# Side-chain preferences of a minibinder against a Xanthomonas HEAT repeat protein

The target is a HEAT repeat domain-containing protein from Xanthomonas, possibly a single domain of it, with the sequence: MNTTDALTFLRAQQPLPDDDQLTQDLVDAYDAARRLFLADPDRDVLPLFLRSFGNGDGWRIYPLVEDMFHACDCGDASAAIREALDDPALPDGSRHWVTQLAAAFADPALREGLGLSLRSEHPDTREAAQMALEMLDRHATR

The starting design is a 71-residue minibinder: MSEKELKRAFQMLIPEVKYFKRVNPGDLEEAIELIEELKEYREKLKDDPDVVEEANKEIEKLEEIRDKLLQ

Computed backbone of the complex, before any changes:
């Protein structure tokens, strides 16, 4: 899979189907795109990944996407996370995983979007938001 | 401590480890403390394969940091 094919695939999967509708072909293509961009991180791809998460764990692939955000420039990663969280139309699965990802960045700019996650109808997303806000409260620094 | 409380505490430890690696990876004392905590949770929650997998991943990265600091 080359960069053009990976971008085309990701743009078509905003988000991926929920776990019970995933196929081996979809998961294999998603994991290939993830591996490609993990090996050569690109800040412009980050919003595509943040909106790619369907409901569930992507057959255990979604937690692995986090590694590329820690490999990117921290400011670029935080800015992409903020933009996704601030969007009230962010898909439910994406809001869950982006909220979990946000905790390790402890960026005060994320607080408004985490407020949306605190009001999610999904208990796991609300709990992830509470954890992310605890991290902000512990590490609120300049 | 119940299993639910242990999982919640482990879940809070993970973002702390990731924050440490980005912000202050030169603190040998904190690196050692985080490794010890991760190993404790891995043992207490050894029947949860997701906890064991995530703990192992973070322990490996922290042990690399620790070993470099000890050189």
């Amino acid at each position: 899979m080359n960069t053009t094919d990976a971008l085309t695939f990701l743009r078509a999967q905003q988000p991926l189907p929920d776990d019970d509708q995933l196929t081996q072909d979809l998961v294999d293509a998603y994991d290939a795109a993830r591996r490609l961009f993990l090996a050569d991180p690109d800040r412009d791809v980050l919003p595509l990944f943040l909106r790619s998460f369907g409901n569930g764990d992507g057959w255990r692939i979604y937690p692995l996407v986090e590694d590329m955000f820690h490999a990117c420039d921290c400011g670029d990663a935080s800015a992409a996370i903020r933009e996704a969280l601030d969007d009230p139309a962010l898909p439910d699965g994406s809001r869950h995983w982006v909220t979990q990802l946000a905790a390790a960045f402890a960026d005060p700019a994320l607080r408004e979007g985490l407020g949306l996650s605190l009001r999610s109808e999904h208990p796991d997303t609300r709990e992830a938001a509470q954890m992310a806000l605890e991290m902000l409260d512990r590490h609120a620094t300049r | 401590m119940s299993e639910k409380e242990l999982k919640r505490a482990f879940q809070m430890l993970i973002p702390e480890v990731k924050y440490f690696k980005r912000v202050n990876p030169g603190d040998l004392e904190e690196a050692i403390e985080l490794i010890e905590e991760l190993k404790e949770y891995r043992e207490k929650l050894k029947d949860d394969p997701d906890v064991v997998e995530e703990a192992n991943k973070e322990i490996e990265k922290l042990e690399e940091i620790r070993d470099k600091l000890l050189q």

The site is largely helical. Target residues Ala103, Ala104, Phe105, Ala106, Met131 and Met135 form a nonpolar patch, bordered by the acidic Glu66, Asp67, Glu127 and Glu134 and by Arg60, Arg138 and His139. The binder lays helix 1 across this patch, while helix 3 reaches the charged border.

All structures and effects described here are computational predictions, and none has been confirmed by experiment. Each candidate carries two binder mutations and is compared with the parent sequence, the best design up to that point.

## Arg8 to Tyr and Lys18 to Glu

In helix 1, Arg8 forms salt bridges with target Glu127 and Glu134, and Lys18 forms one with target Glu66. As far as predicted binding goes, changing them to Tyr and Glu is strongly detrimental. The candidate has no reliable placement on the target. Repulsion between the new Glu18 and target Glu66 is a plausible cause, although the two effects are not separated.

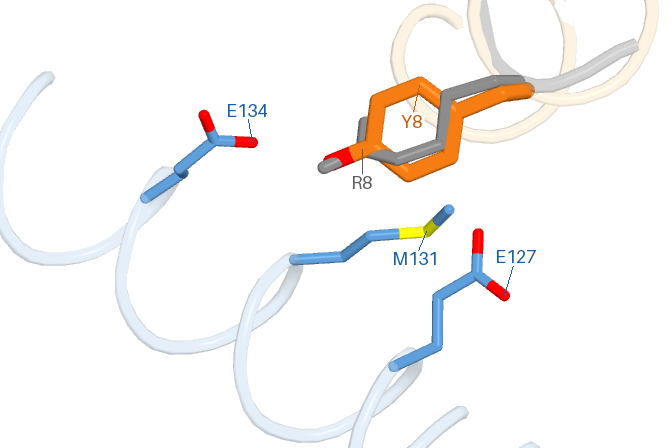
Arg8 to Tyr is overlaid on the earlier pose near target Glu127, Met131 and Glu134, with the old side chain gray, the new one orange and target residues blue. Throughout, dashed lines are the polar contacts of just the one model drawn; the discussion ignores those that don't recur across predictions.

## Pro15 to Trp and Glu16 to Tyr

Pro15 rests against target Ala103, Ala104 and Met135, while Glu16 touches target Met135, pairs with Arg138 and hydrogen-bonds to His139. After mutation to Trp and Tyr, the binder is predicted to hold the target far more loosely than the parent sequence does. No dependable complex emerges. The large rings may crowd a close-fitting surface, and tyrosine cannot replace the charge of Glu16.

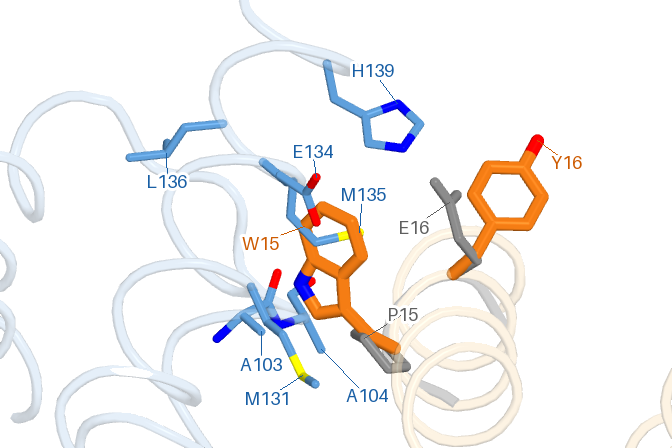
Pro15 to Trp and Glu16 to Tyr are overlaid on the earlier pose near target Ala103, Ala104, Met135 and His139.

## Met12 to Glu and Arg22 to Lys

Met12 lies against target Met131, Glu134 and Met135. Farther along helix 1, Arg22 contacts target Cys74 and Phe105 and hydrogen-bonds to the backbone of Ala104 and Phe105. For the Glu12 and Lys22 candidate, predicted affinity falls sharply, and the binding mode becomes uncertain. Burying a carboxylate among methionines is probably costly, and lysine may not reproduce arginine's hydrogen bonds.

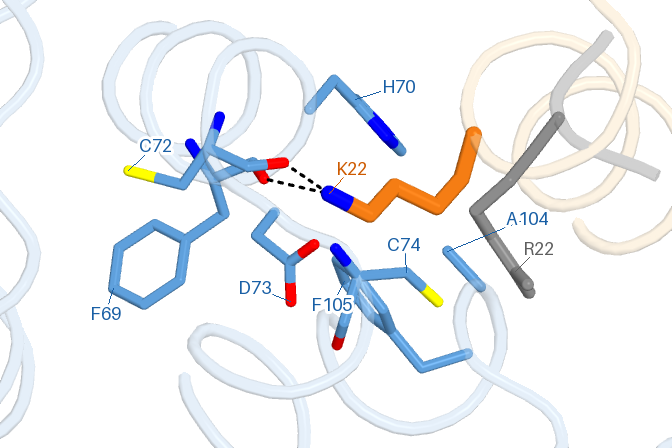
Arg22 to Lys is shown with target residues including Cys74, Ala104 and Phe105.

## Glu16 to Lys and Tyr19 to His

Glu16 pairs with target Arg138, and Tyr19, one turn away, covers target Ala106, Met135 and His139. Introducing Lys and His here is highly detrimental to modelled binding. The binder cannot be positioned with confidence. Lys16 would bring a positive charge toward target Arg138, and the smaller His19 would offer less packing surface, so either could contribute.

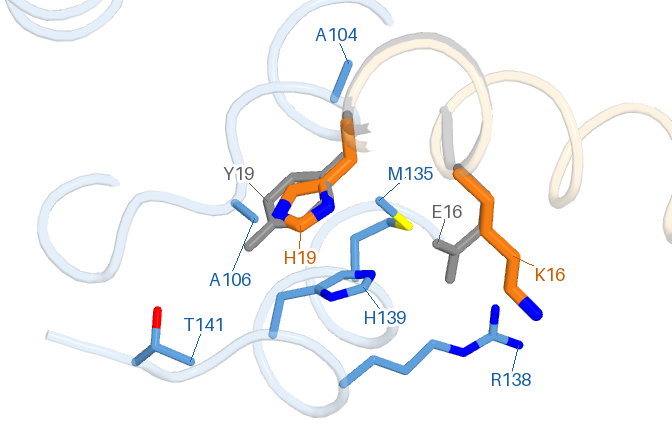
Glu16 to Lys and Tyr19 to His are overlaid on the earlier pose near target Ala106, Met135, Arg138 and His139.

## Ile32 to Glu and Asp50 to Glu

Ile32, in helix 2, has no stable target contact, whereas Asp50, in helix 3, forms a salt bridge with target Arg60. With glutamate at both positions, the binder is expected to hold on about as tightly as the parent sequence, which is retained. Neither glutamate engages the target steadily, and binder Tyr19 gains contact with target Ala104. The lost bridge therefore seems to matter little.

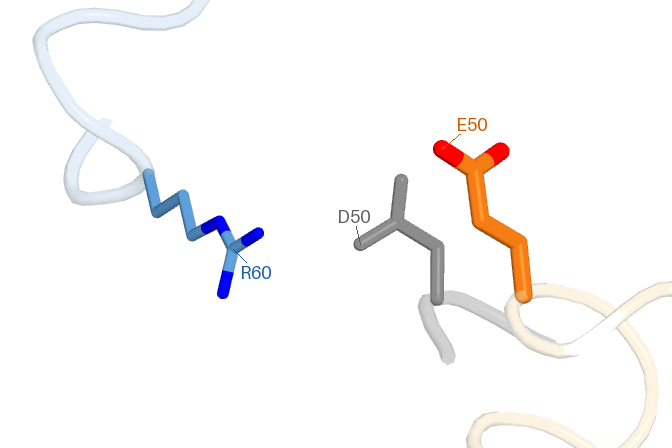
Asp50 to Glu is shown with target Arg60.

## Arg8 to Tyr and Asp50 to Tyr

Tyrosines replace Arg8, the partner of target Glu127 and Glu134, and Asp50, the partner of target Arg60. Computed affinity stays level, and the parent sequence stands. Tyr8 lies against target Glu127 and Met131 and hydrogen-bonds to Glu134, perhaps compensating for the lost bridges, while Tyr50 finds no lasting partner. This tolerance points to Lys18 to Glu as the likelier cause of the first candidate's decline.

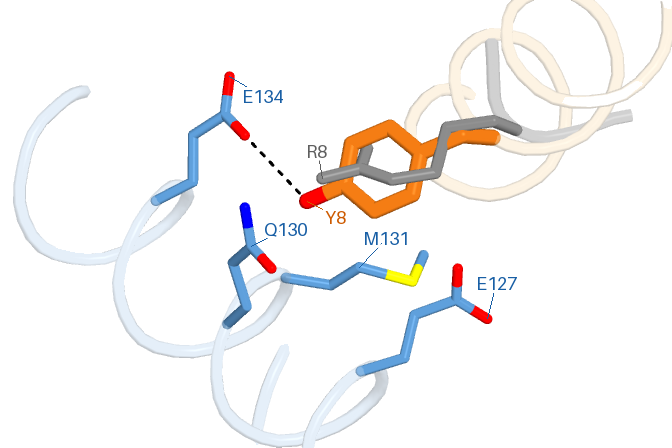
Arg8 to Tyr is shown with target Glu127, Gln130, Met131 and Glu134.

## Gln11 to Lys and Asn56 to Thr

Gln11, in helix 1, touches target Met131, while Asn56, in helix 3, makes no persistent contact. For predicted binding, mutation to Lys and Thr is beneficial, and this candidate becomes the parent sequence. Lys11 keeps the methionine contact and forms a salt bridge with target Glu127, which binder Arg8 gives up. Lysine's aliphatic stem and charged tip plausibly suit this edge of the patch, although Thr56 may also contribute.

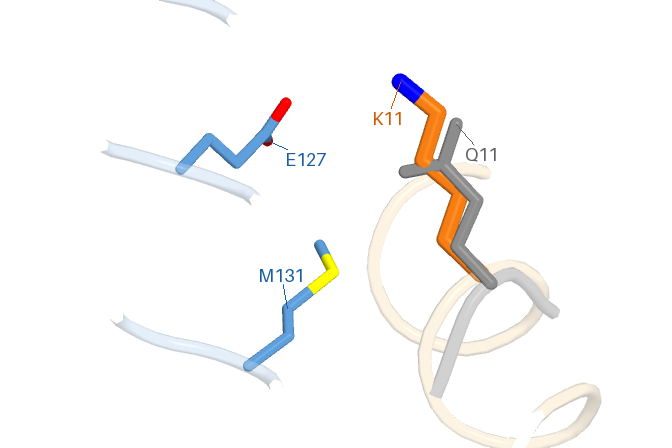
Gln11 to Lys is shown with target Glu127 and Met131.

## Glu16 to Gln and Lys18 to Ala

Glu16 engages target Met135, Arg138 and His139, and Lys18 pairs with target Glu66. After mutation to Gln and Ala, the modelled binder holds on much more loosely than the parent sequence does. Gln16 retains only target Met135, and Ala18 merely grazes target Glu66, His70 and Ala104. Neighbouring contacts shift: binder Lys21 takes up target Glu66, while binder Pro15 leaves target Ala103 and Ala104. The two original charges may help to seat the helix.

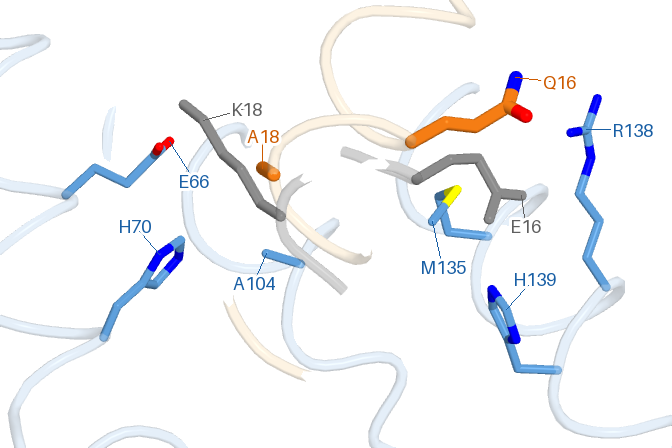
Glu16 to Gln and Lys18 to Ala are shown with target residues including Glu66, Met135, Arg138 and His139.

## Lys11 to Arg and Glu16 to Met

Lys11 contacts target Glu127 and Met131, and Glu16 spans target Met135, Arg138 and His139. For the Arg11 and Met16 candidate, predicted affinity falls steeply. Arg11 preserves both of the lysine's contacts, but Met16 keeps only target Met135. The missing salt bridge and hydrogen bond at position 16 are the likelier explanation, suggesting that nonpolar packing is insufficient there.

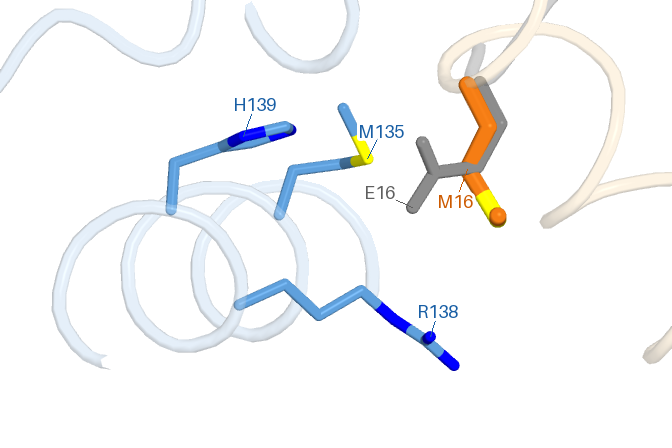
Glu16 to Met is shown with target Met135, Arg138 and His139.

## Tyr19 to Arg and Lys61 to Met

Tyr19 covers target Ala106, Met135 and His139, and Lys61, in helix 3, pairs with target Asp67. Substituting Arg and Met is severely detrimental to computed binding. Arg19 touches only target His139, and Met61 has no steady partner. Binder Glu16 also loses its packing against target His139, and binder Arg22 its hydrogen bond to target Phe105. The aromatic ring may support these neighbours, although the lost helix 3 bridge could matter too.

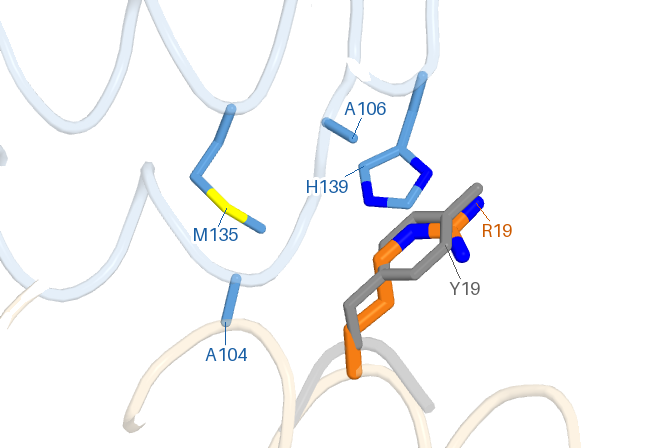
Tyr19 to Arg is shown with target Ala104, Ala106, Met135 and His139.

## Pro15 to Asn and Glu29 to Ala

Pro15 sits against target Ala103, Ala104 and Met135, while Glu29, in helix 2, lacks a stable target contact. After mutation to Asn and Ala, the binder is predicted to hold on more tightly, and the candidate becomes the parent sequence. Asn15 contacts target Ala103 and Met135, and Ala29 remains unengaged. Target Glu127 switches from binder Lys11 back to Arg8, binder Lys18 gains target Ala104, and binder Tyr19 loses target Met135. Removing a proline may regularize helix 1, but neither mutation is tested alone.

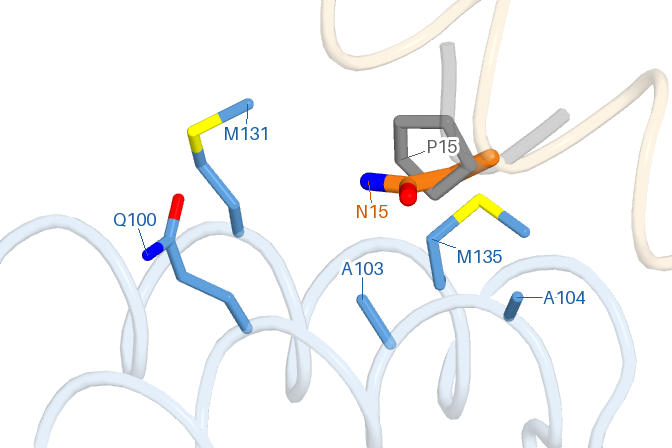
Pro15 to Asn is shown with target residues including Ala103, Ala104 and Met135.

## Leu6 to Lys and Glu64 to Ala

Neither Leu6, in helix 1, nor Glu64, in helix 3, consistently touches the target. For the Lys6 and Ala64 candidate, expected affinity stays level, and the mutations are not kept. Both new residues remain outside the interface. Binder Lys18 loses a contact with target His70 at no evident cost.

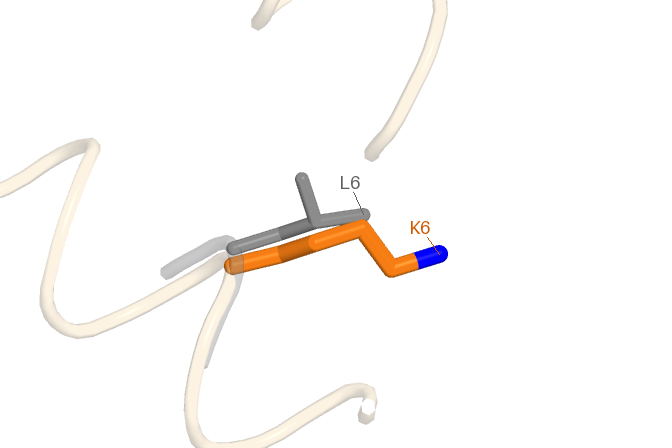
Leu6 to Lys is shown, with no target residue close enough to draw.

## Glu16 to Asp and Lys18 to Arg

Glu16 engages target Met135, Arg138 and His139, while Lys18 pairs with target Glu66 and lies against His70 and Ala104. In terms of predicted binding, exchanging them for Asp and Arg is detrimental. Both new residues keep these contacts, although binder Arg8 loses its bridge to target Glu127. The local contacts do not explain the decline, but altered side-chain length and shape may strain the fit.

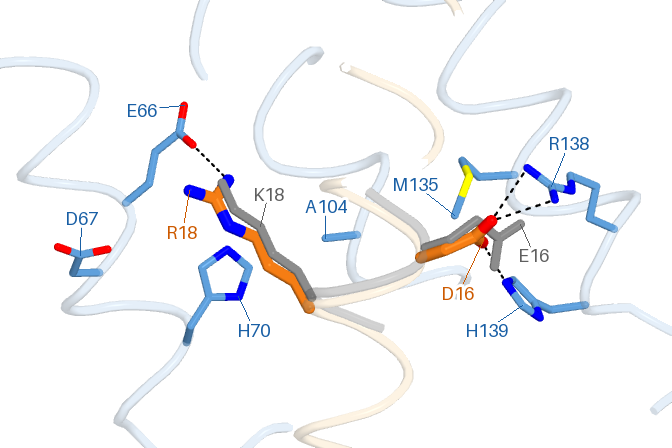
Glu16 to Asp and Lys18 to Arg are shown with target residues including Glu66, His70, Arg138 and His139.

## Leu6 to Lys and Lys44 to Met

Leu6 and the helix 2 residue Lys44 have no regular partners on the target. With Lys and Met in their places, the modelled binder holds on about as tightly as the parent sequence, which is retained. Neither replacement joins the interface, and a new contact between binder Met12 and target Arg138 brings no apparent advantage.

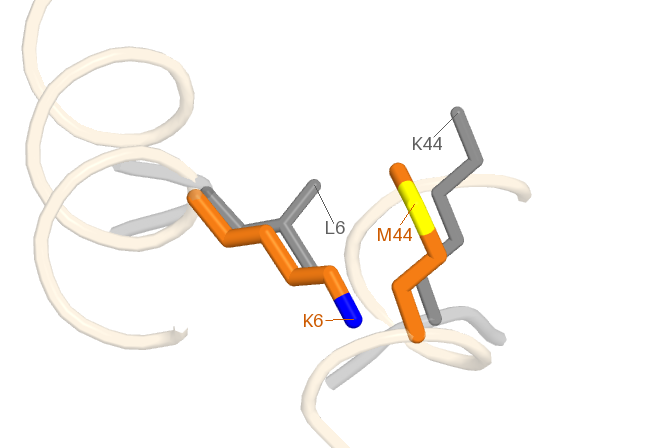
Leu6 to Lys and Lys44 to Met are shown, with no target residue within drawing range.

## Glu30 to Gln and Glu58 to Tyr

Glu30, in helix 2, and Glu58, in helix 3, make no sustained target contact. For the Gln30 and Tyr58 candidate, computed affinity is essentially unchanged, so the parent sequence stays. Binder Met12 gains target Arg138 and binder Lys18 loses target His70, but the new residues remain unengaged, which probably explains the result.

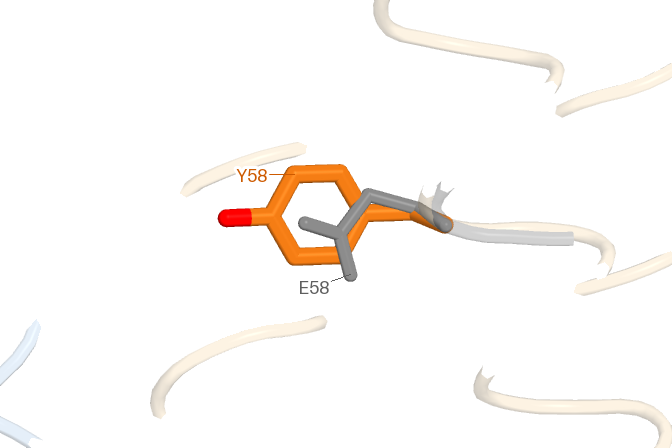
Glu58 to Tyr is shown, with no target residue near enough to include.

## Ser2 to Thr and Glu37 to Gln

Ser2, in the N-terminal loop, and Glu37, in helix 2, lie outside the stable interface. As far as predicted binding goes, mutation to Thr and Gln is neutral, and neither is carried forward. Binder Lys18 again loses target His70. The new side chains find no steady partners and presumably sit too far away to matter.

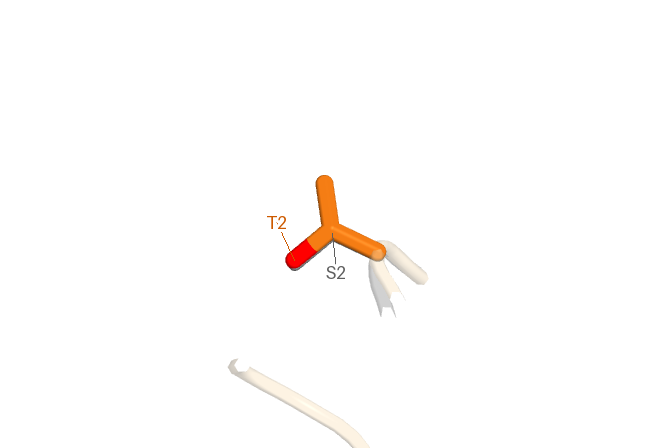
Ser2 to Thr is shown, with no target residue close enough to appear.

## The resulting design and the target's preferences

The best design carries Gln11 to Lys, Pro15 to Asn, Glu29 to Ala and Asn56 to Thr: MSEKELKRAFKMLINEVKYFKRVNPGDLAEAIELIEELKEYREKLKDDPDVVEEATKEIEKLEEIRDKLLQ

It is predicted to bind better than the starting design, and its interface is modelled with confidence.

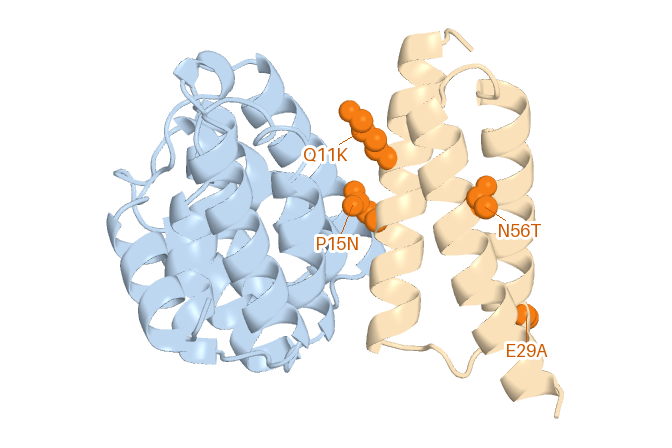
The final complex is shown with the target pale blue, the binder pale orange and the side chains that differ from the start as orange spheres.

Because the mutations come in pairs, preferences at single positions remain inferences. The predictions favor an interface carried by binder helix 1, with nonpolar Met12 against target Met131 and Met135, aromatic Tyr19 over target Ala104 to Ala106 and His139, and Arg22 hydrogen-bonding to the target backbone. They also favor complementary charges: binder Glu16 toward target Arg138, and binder Lys18 toward target Glu66. Every candidate altering either has weaker predicted binding, even when charge is conserved.

Binder Lys11 and Asn15 each accompany a predicted gain, position 8 accepts Arg or Tyr, and the Asp50 bridge appears dispensable. Mutations confined to positions outside the interface change little. The predictions argue against reversing or removing the charges at binder positions 16 and 18 and, less certainly, against a carboxylate at 12, a bulky ring at 15, His or Arg at 19, and Lys at 22.